The binder, a nanobody, covered a surface of a bacterial RelE/ParE family toxin from a type II toxin-antitoxin system. There, helices displayed hydrophobic side chains bordered by charged ones, next to the N-terminal strand and a nearby loop.

Target sequence: MLRASVSNSARRFVESREPKHRRQILNKILSLCQNPTPADSQPLKGTQLGERRATVGEYRIIYWVVQSEEEGLPDILYVGGIGKRNDDEVYRRFAR

Starting nanobody: EVQLVESGGGLVQAGGSLRLSCVASGITDSSSYMAWYRQPPGNERDWVATIFWDVTDYADSVKGRFTVSRDNAKNTLYLQMNSLEPEDTATYYCWDNDNKIWGQGTLVTVSS

Predicted structure:
Amino acid sequence: MLRASVSNSARRFVESREPKHRRQILNKILSLCQNPTPADSQPLKGTQLGERRATVGEYRIIYWVVQSEEEGLPDILYVGGIGKRNDDEVYRRFAR
Amino acid sequence: EVQLVESGGGLVQAGGSLRLSCVASGITDSSSYMAWYRQPPGNERDWVATIFWDVTDYADSVKGRFTVSRDNAKNTLYLQMNSLEPEDTATYYCWDNDNKIWGQGTLVTVSS
Repeated sequence: MLRASVSNSARRFVESREPKHRRQILNKILSLCQNPTPADSQPLKGTQLGERRATVGEYRIIYWVVQSEEEGLPDILYVGGIGKRNDDEVYRRFAR
Repeated sequence: EVQLVESGGGLVQAGGSLRLSCVASGITDSSSYMAWYRQPPGNERDWVATIFWDVTDYADSVKGRFTVSRDNAKNTLYLQMNSLEPEDTATYYCWDNDNKIWGQGTLVTVSS
């Protein structure tokens, strides 16, 4: 099972959500830690880190796997961004 | 410097319960991701439970028997272990993912 880590912007987004939606997003992130490439996940085009997108409700999560530097620890599921599904600005931040 | 100290381990009969504590000391912000791992004798360290903000997840082998929780005012992570089995015998470690630090471990021995 991967370990979750989030960017500062993703942290602020999660913390600004209503509790029900926050838990939906957080539970999706934990499920990605169990399986980072589920059927509803897609790689992002034009990116350098192997970024992927996945959806949960009205939200979209941009994430990638960071290799662990520490022996004996699992790799990191890094969440770089979270936004609403219809907001293309999230993709533009990670494609540049 | 942040340190994690586990406590609450010991010898318990099968079917019994224990509550483990992991106290963070030093100047820390509340970590978004903390976890319990365990290392059975002669084996690798295995994931047990995670708390991620206010959501939790568990290894299949402990689901329904173990509960992870925390008290941010006391900087303490807990693991409530019920219906213990001999296979739960291990050294239990707490992990703080934001600070990237392990505790020293607390030994749990479950006798039949």

All structures and binding effects described here were computed, and none was measured. Residues are numbered sequentially along each chain, not by an antibody scheme. Each candidate was made from, and compared with, the parent sequence, meaning the best design so far.

## Candidate 1

The replacement p.Trp53Leu removed a CDR2 tryptophan that lay against target Val6, Arg11, Glu15 and Leu26 and hydrogen-bonded to Glu15. Predicted affinity was far lower, and no reliable pose emerged. In this background, the smaller leucine may have offered too little contact.

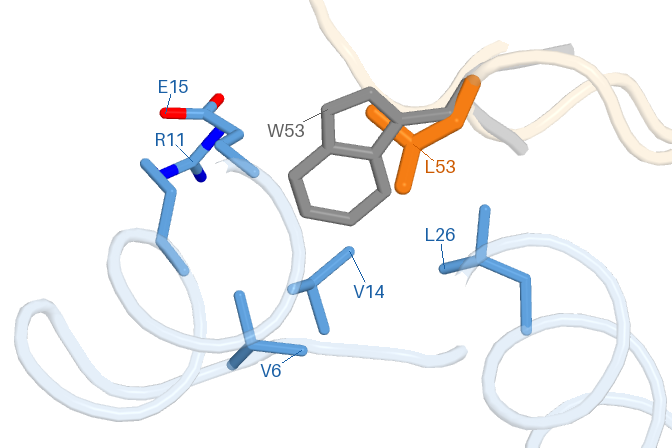
The p.Trp53Leu variant is overlaid on the parent pose near target Val6, Arg11, Glu15 and Leu26, with the old side chain gray, the new one orange and target residues blue. Each close-up shows one of several predicted models, with close polar atoms joined by dashes; the discussion ignores those that don't recur across predictions.

## Candidate 2

Two CDR2 replacements came together, p.Phe52His and p.Val55Pro. Phe52 had touched target Ala4, Leu26, Ile29 and Leu30, and Val55 had touched Arg23, Leu26, Asn27 and Leu30. The candidate was predicted to bind much more weakly and could not be placed reliably. Histidine may have been too polar for this patch, or proline may have distorted the loop.

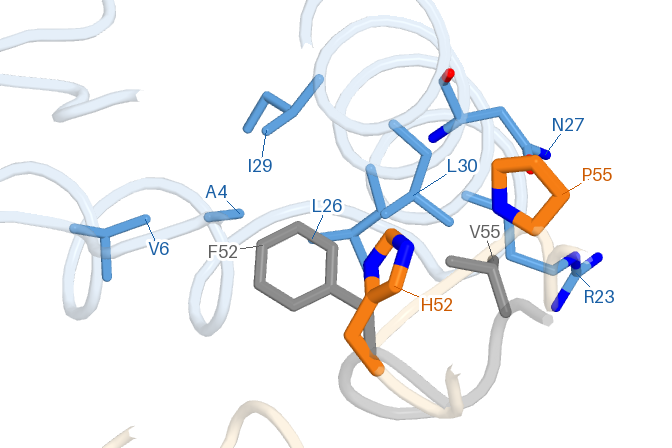
The p.Phe52His and p.Val55Pro variant is overlaid on the parent pose near target Ala4, Arg23, Leu26 and Leu30.

## Candidate 3

Here p.Ser32Leu altered a CDR1 serine that grazed target Arg11, while p.Val55Ile enlarged the valine resting on the target's Arg23 to Leu30 stretch. The pair was far inferior by the score. Added bulk at either site could have caused crowding, but there was no dependable pose to check.

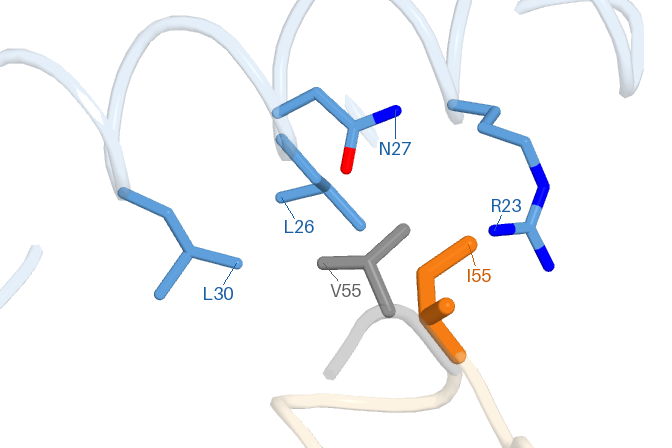
The p.Val55Ile replacement is shown with target Arg23, Leu26, Asn27 and Leu30.

## Candidate 4

In CDR2, p.Asp54Ser replaced an aspartate lying against target Arg23. A much weaker binder was expected, and its placement was uncertain. Losing a negative charge beside an arginine was a plausible cause.

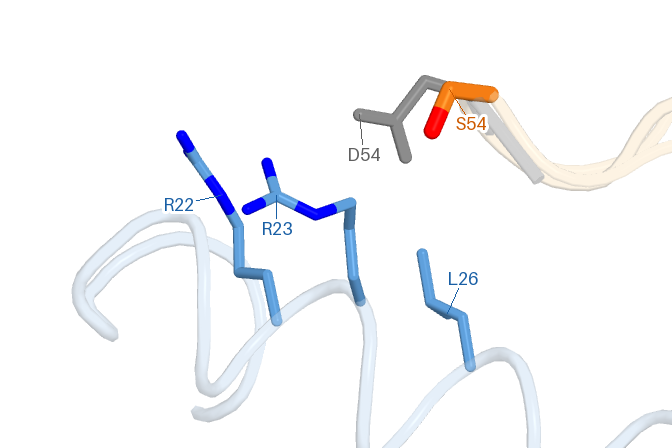
The p.Asp54Ser replacement appears beside target Arg22, Arg23 and Leu26.

## Candidate 5

The same aspartate, against target Arg23, was lengthened by p.Asp54Glu. This candidate was predicted to bind more tightly and became the parent sequence. Glu54 kept the Arg23 contact and formed a salt bridge with target Arg22, probably because the extra methylene extended its reach. Binder framework residue Tyr37 also gained contact with target Leu73.

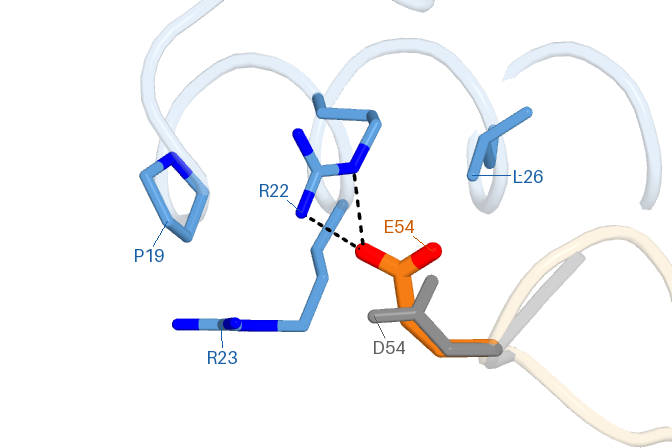
The p.Asp54Glu replacement is shown with target Pro19, Arg22, Arg23 and Leu26.

## Candidate 6

This candidate combined p.Trp53Tyr with p.Asp98Asn in CDR3. Trp53 had covered target Val6, Arg11, Val14, Glu15 and Leu26, and Asp98 had formed a salt bridge with Arg11. Predicted affinity was much lower. Tyr53 hydrogen-bonded to Glu15 but touched only that residue and Leu26, Asn98 merely brushed Arg11, and binder Glu54 lost its packing against Arg22. Either replacement could have been responsible.

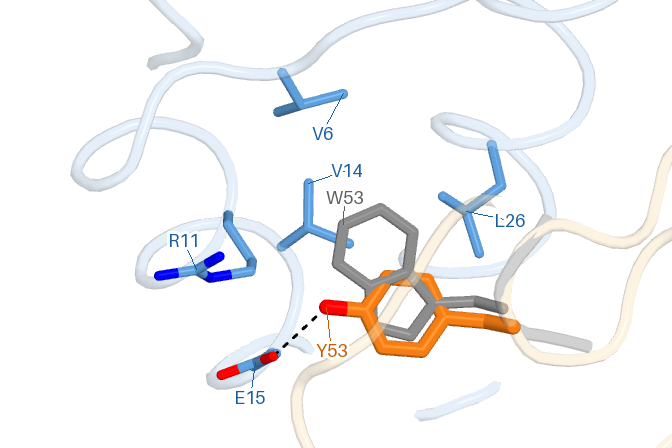
The p.Trp53Tyr replacement appears with target Val6, Arg11, Val14, Glu15 and Leu26.

## Candidate 7

With p.Ser32Asp, an acid replaced the serine at the fringe of target Arg11. Predicted affinity was essentially unchanged, so the parent sequence stayed. Asp32 formed a salt bridge with Arg11 while binder Asp98 lost its own, suggesting that one bridge had simply been traded for another.

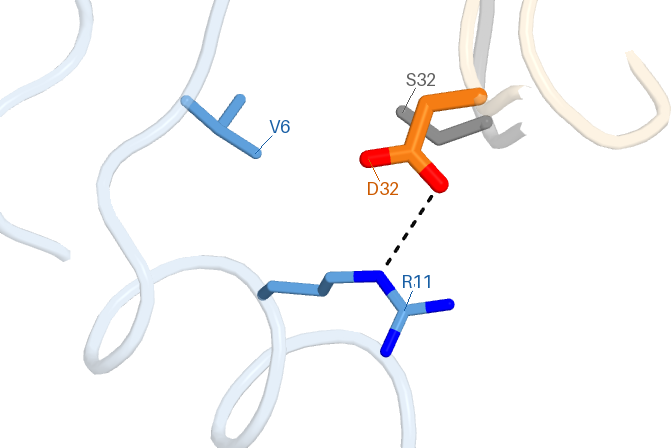
The p.Ser32Asp replacement is shown near target Val6 and Arg11.

## Candidate 8

Next, p.Trp53Leu was paired with p.Asp57Ser, also in CDR2. The tryptophan had covered the patch around target Arg11, Glu15 and Leu26, and Asp57 had hydrogen-bonded to target Gln34. Together they were predicted to stabilize the complex, and both were carried forward.

Leu53 touched Arg11 and Leu26, while Ser57 only grazed target Met1 and Leu30. Binder Glu54 added a salt bridge with Arg23 and contact with Leu26, and binder Trp95 reached target Glu70, although Asp98 lost its bridge to Arg11. The loop may have settled differently against the helix. Leucine had fared poorly in candidate 1, so its effect apparently depended on Glu54, Ser57 or both.

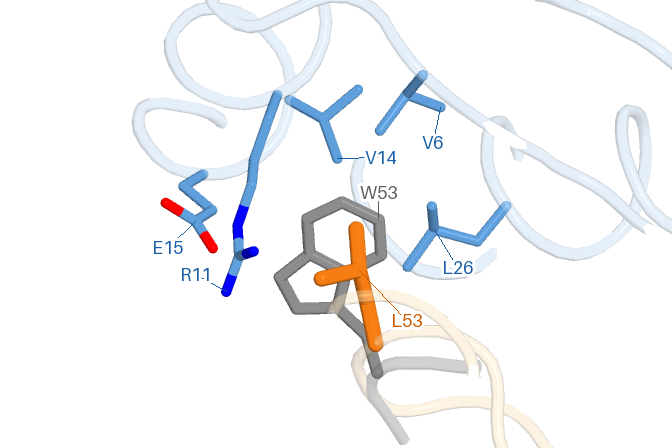
The p.Trp53Leu replacement is shown with target Val6, Arg11, Val14, Glu15 and Leu26.

## Candidate 9

The replacements were p.Asp29Ser, at a CDR1 position without steady target contact, and p.Phe52Leu, where the ring had touched target Ala4, Val6, Leu26, Ile29 and Leu30. Predicted affinity was higher, and both entered the parent sequence. Leu52 kept those contacts except Val6, Ser29 still had no steady partner, and binder Ser32 gained a hydrogen bond to target Arg11. Leucine may have fitted better or CDR1 may have shifted, but the effects were not separated.

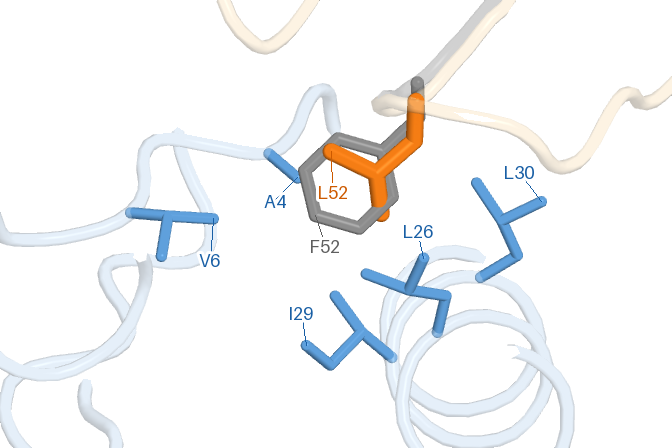
The p.Phe52Leu replacement appears among target Ala4, Val6, Leu26, Ile29 and Leu30.

## Candidate 10

In CDR2, p.Thr50Leu and p.Ser57Asp changed residues that lightly touched target Leu30, with Ser57 also brushing Met1 and Gln34. The candidate was about level by the score and was not kept. Leu50 packed against Leu30 and Asp57 stayed peripheral. However, binder Val55 lost contact with target Asn27, and binder Arg70 approached the like-charged target Arg11, perhaps cancelling any gain.

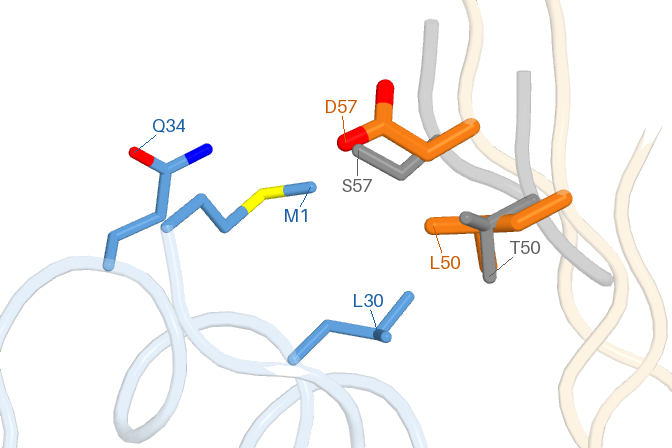
The p.Ser57Asp and p.Thr50Leu replacements are shown with target Met1, Leu30 and Gln34.

## Candidate 11

Here p.Leu52Val shortened the leucine on target Ala4, Leu26, Ile29 and Leu30, and p.Glu54Arg reversed the charge paired with target Arg22 and Arg23. They were predicted to destabilize the complex greatly, leaving no trustworthy pose. Repulsion between arginines was a likely factor, though valine may also have packed poorly.

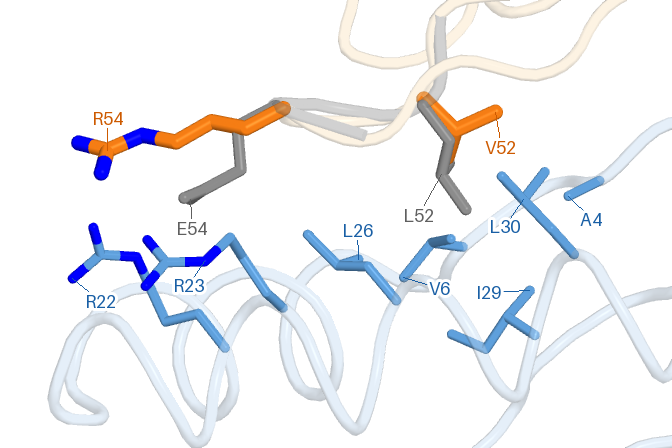
The p.Leu52Val and p.Glu54Arg variant is overlaid on the parent pose near target Arg22, Arg23, Leu26 and Leu30.

## Candidate 12

This candidate carried p.Tyr33Phe in CDR1 and p.Lys100Gln in CDR3. Tyr33 had rested on target Arg3 and Ala4, and Lys100 had touched target Glu70 while lying near the like-charged Arg3. It was expected to be a far weaker binder. Gln100 hydrogen-bonded to target Ser5, and Phe33 moved to Val6, Arg11 and Leu26. Binder Tyr37 left target Leu73 for Arg3 and Pro74, suggesting that the whole nanobody had shifted.

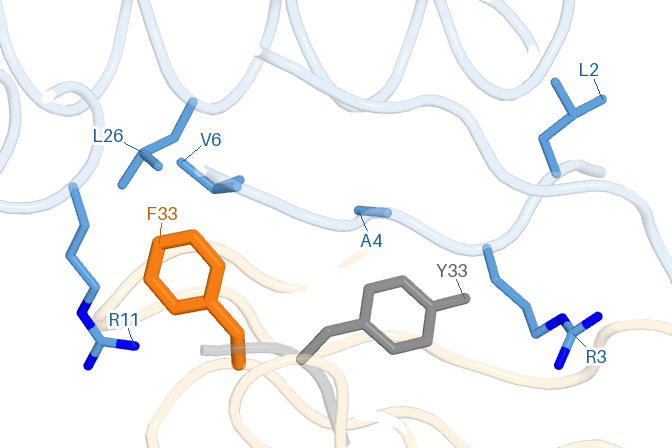
The p.Tyr33Phe replacement appears with target Arg3, Ala4, Val6, Arg11 and Leu26.

## Candidate 13

The p.Ser30Asp replacement changed a CDR1 serine hydrogen-bonded to target Arg11, and p.Leu52Ile reshaped the leucine on the patch around target Leu26. Binding was predicted to be much weaker, with no credible placement. Isoleucine branches closer to the backbone and may have fitted badly, or aspartate may have disturbed the hydrogen bonding.

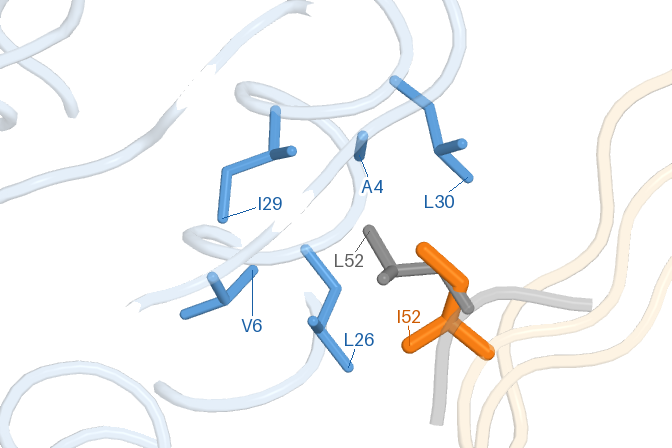
The p.Leu52Ile replacement is shown among target Ala4, Val6, Leu26, Ile29 and Leu30.

## Candidate 14

With p.Ser32Ala and p.Ser57Arg, the binder exchanged one serine hydrogen-bonded to target Arg11 and another that skimmed target Met1, Leu30 and Gln34. Predicted affinity hardly moved, and neither was retained. Ala32 packed against Arg11, while Arg57 touched Met1 and Leu30 and hydrogen-bonded to target Asn27 and Ser31. Binder Lys100 gained a salt bridge with target Glu70. The contacts did not explain the lack of improvement.

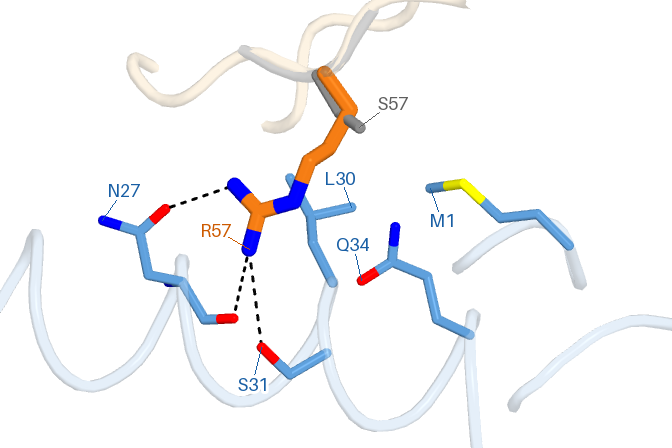
The p.Ser57Arg replacement appears beside target Met1, Asn27, Leu30, Ser31 and Gln34.

## Candidate 15

On its own, p.Tyr33Phe removed the hydroxyl from the ring lying on target Arg3 and Ala4. The candidate was predicted to bind far more weakly. Phe33 again moved to Val6, Arg11 and Leu26, binder Ser30 lost its hydrogen bonds to Arg11, and binder Tyr37 left Leu73. This replacement was thus enough to produce the shift seen in candidate 12, suggesting that the hydroxyl helped set the nanobody's orientation.

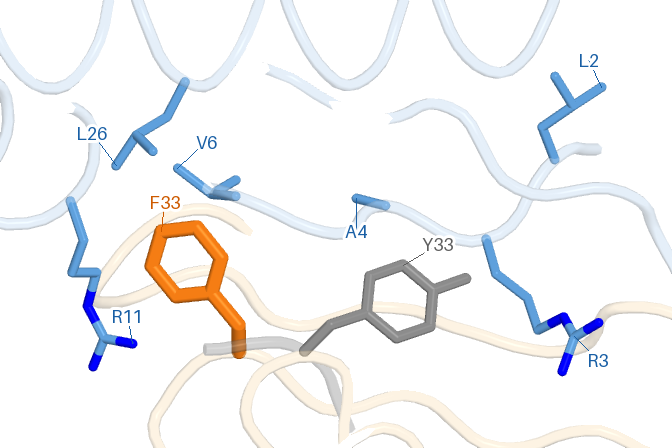
The p.Tyr33Phe replacement is shown near target Arg3, Ala4, Val6, Arg11 and Leu26.

## Candidate 16

The p.Glu54Leu replacement removed the acid bridging target Arg22 and Arg23, while p.Lys100His changed the lysine near target Arg3 and Glu70. The result was far inferior by the score and lacked a reliable pose. Loss of the salt bridges seemed the likeliest cause, although histidine may have contributed.

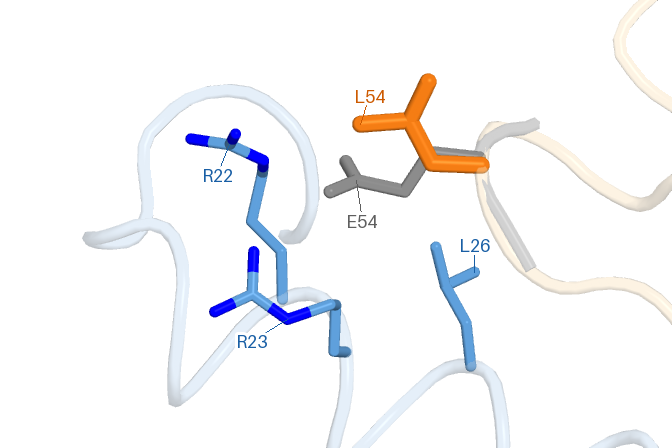
The p.Glu54Leu replacement is overlaid on the parent pose near target Arg22, Arg23 and Leu26.

## The resulting design

Candidate 9 was the best overall, carrying p.Asp29Ser, p.Phe52Leu, p.Trp53Leu, p.Asp54Glu and p.Asp57Ser. Its predicted affinity was far higher than that of the starting nanobody, and its interface was modelled with confidence.

Final sequence: EVQLVESGGGLVQAGGSLRLSCVASGITSSSSYMAWYRQPPGNERDWVATILLEVTSYADSVKGRFTVSRDNAKNTLYLQMNSLEPEDTATYYCWDNDNKIWGQGTLVTVSS

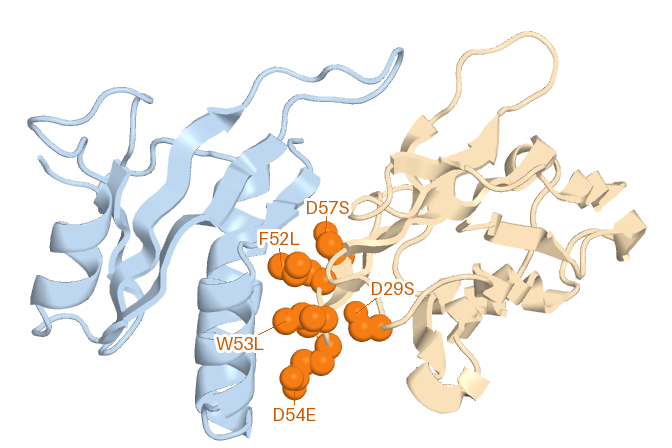
The whole final complex is shown with the target pale blue, the binder pale orange and side chains that differ from the start as orange spheres.

The predictions favored a CDR2 that matched both the hydrophobic and the charged parts of the target helix. Binder Leu52, Leu53 and Val55 covered the patch around target Leu26 and Leu30, although the benefit of Leu53 depended on its background. Position 54 did best with glutamate, an acid long enough to reach both target Arg22 and Arg23.

Around that core, the favored design kept Tyr33 and Asn97 on target Arg3 and Ala4, and the small, polar Ser30 and Ser32 hydrogen-bonded to target Arg11. Binder aromatics completed the interface, with Trp47 on target Met1 and Tyr37, Trp95 and Trp102 on target Leu73. These four and Asn97 were never varied.

The predictions argued most clearly against removing the acid at binder position 54 or the hydroxyl of Tyr33. Histidine, valine or isoleucine at 52, and proline or isoleucine at 55, also looked unfavorable, though they were tested only in pairs. Candidates with extra contacts at 50 or 57 brought no predicted gain, so well-placed charge and close hydrophobic fit appeared to matter more than simply adding interactions.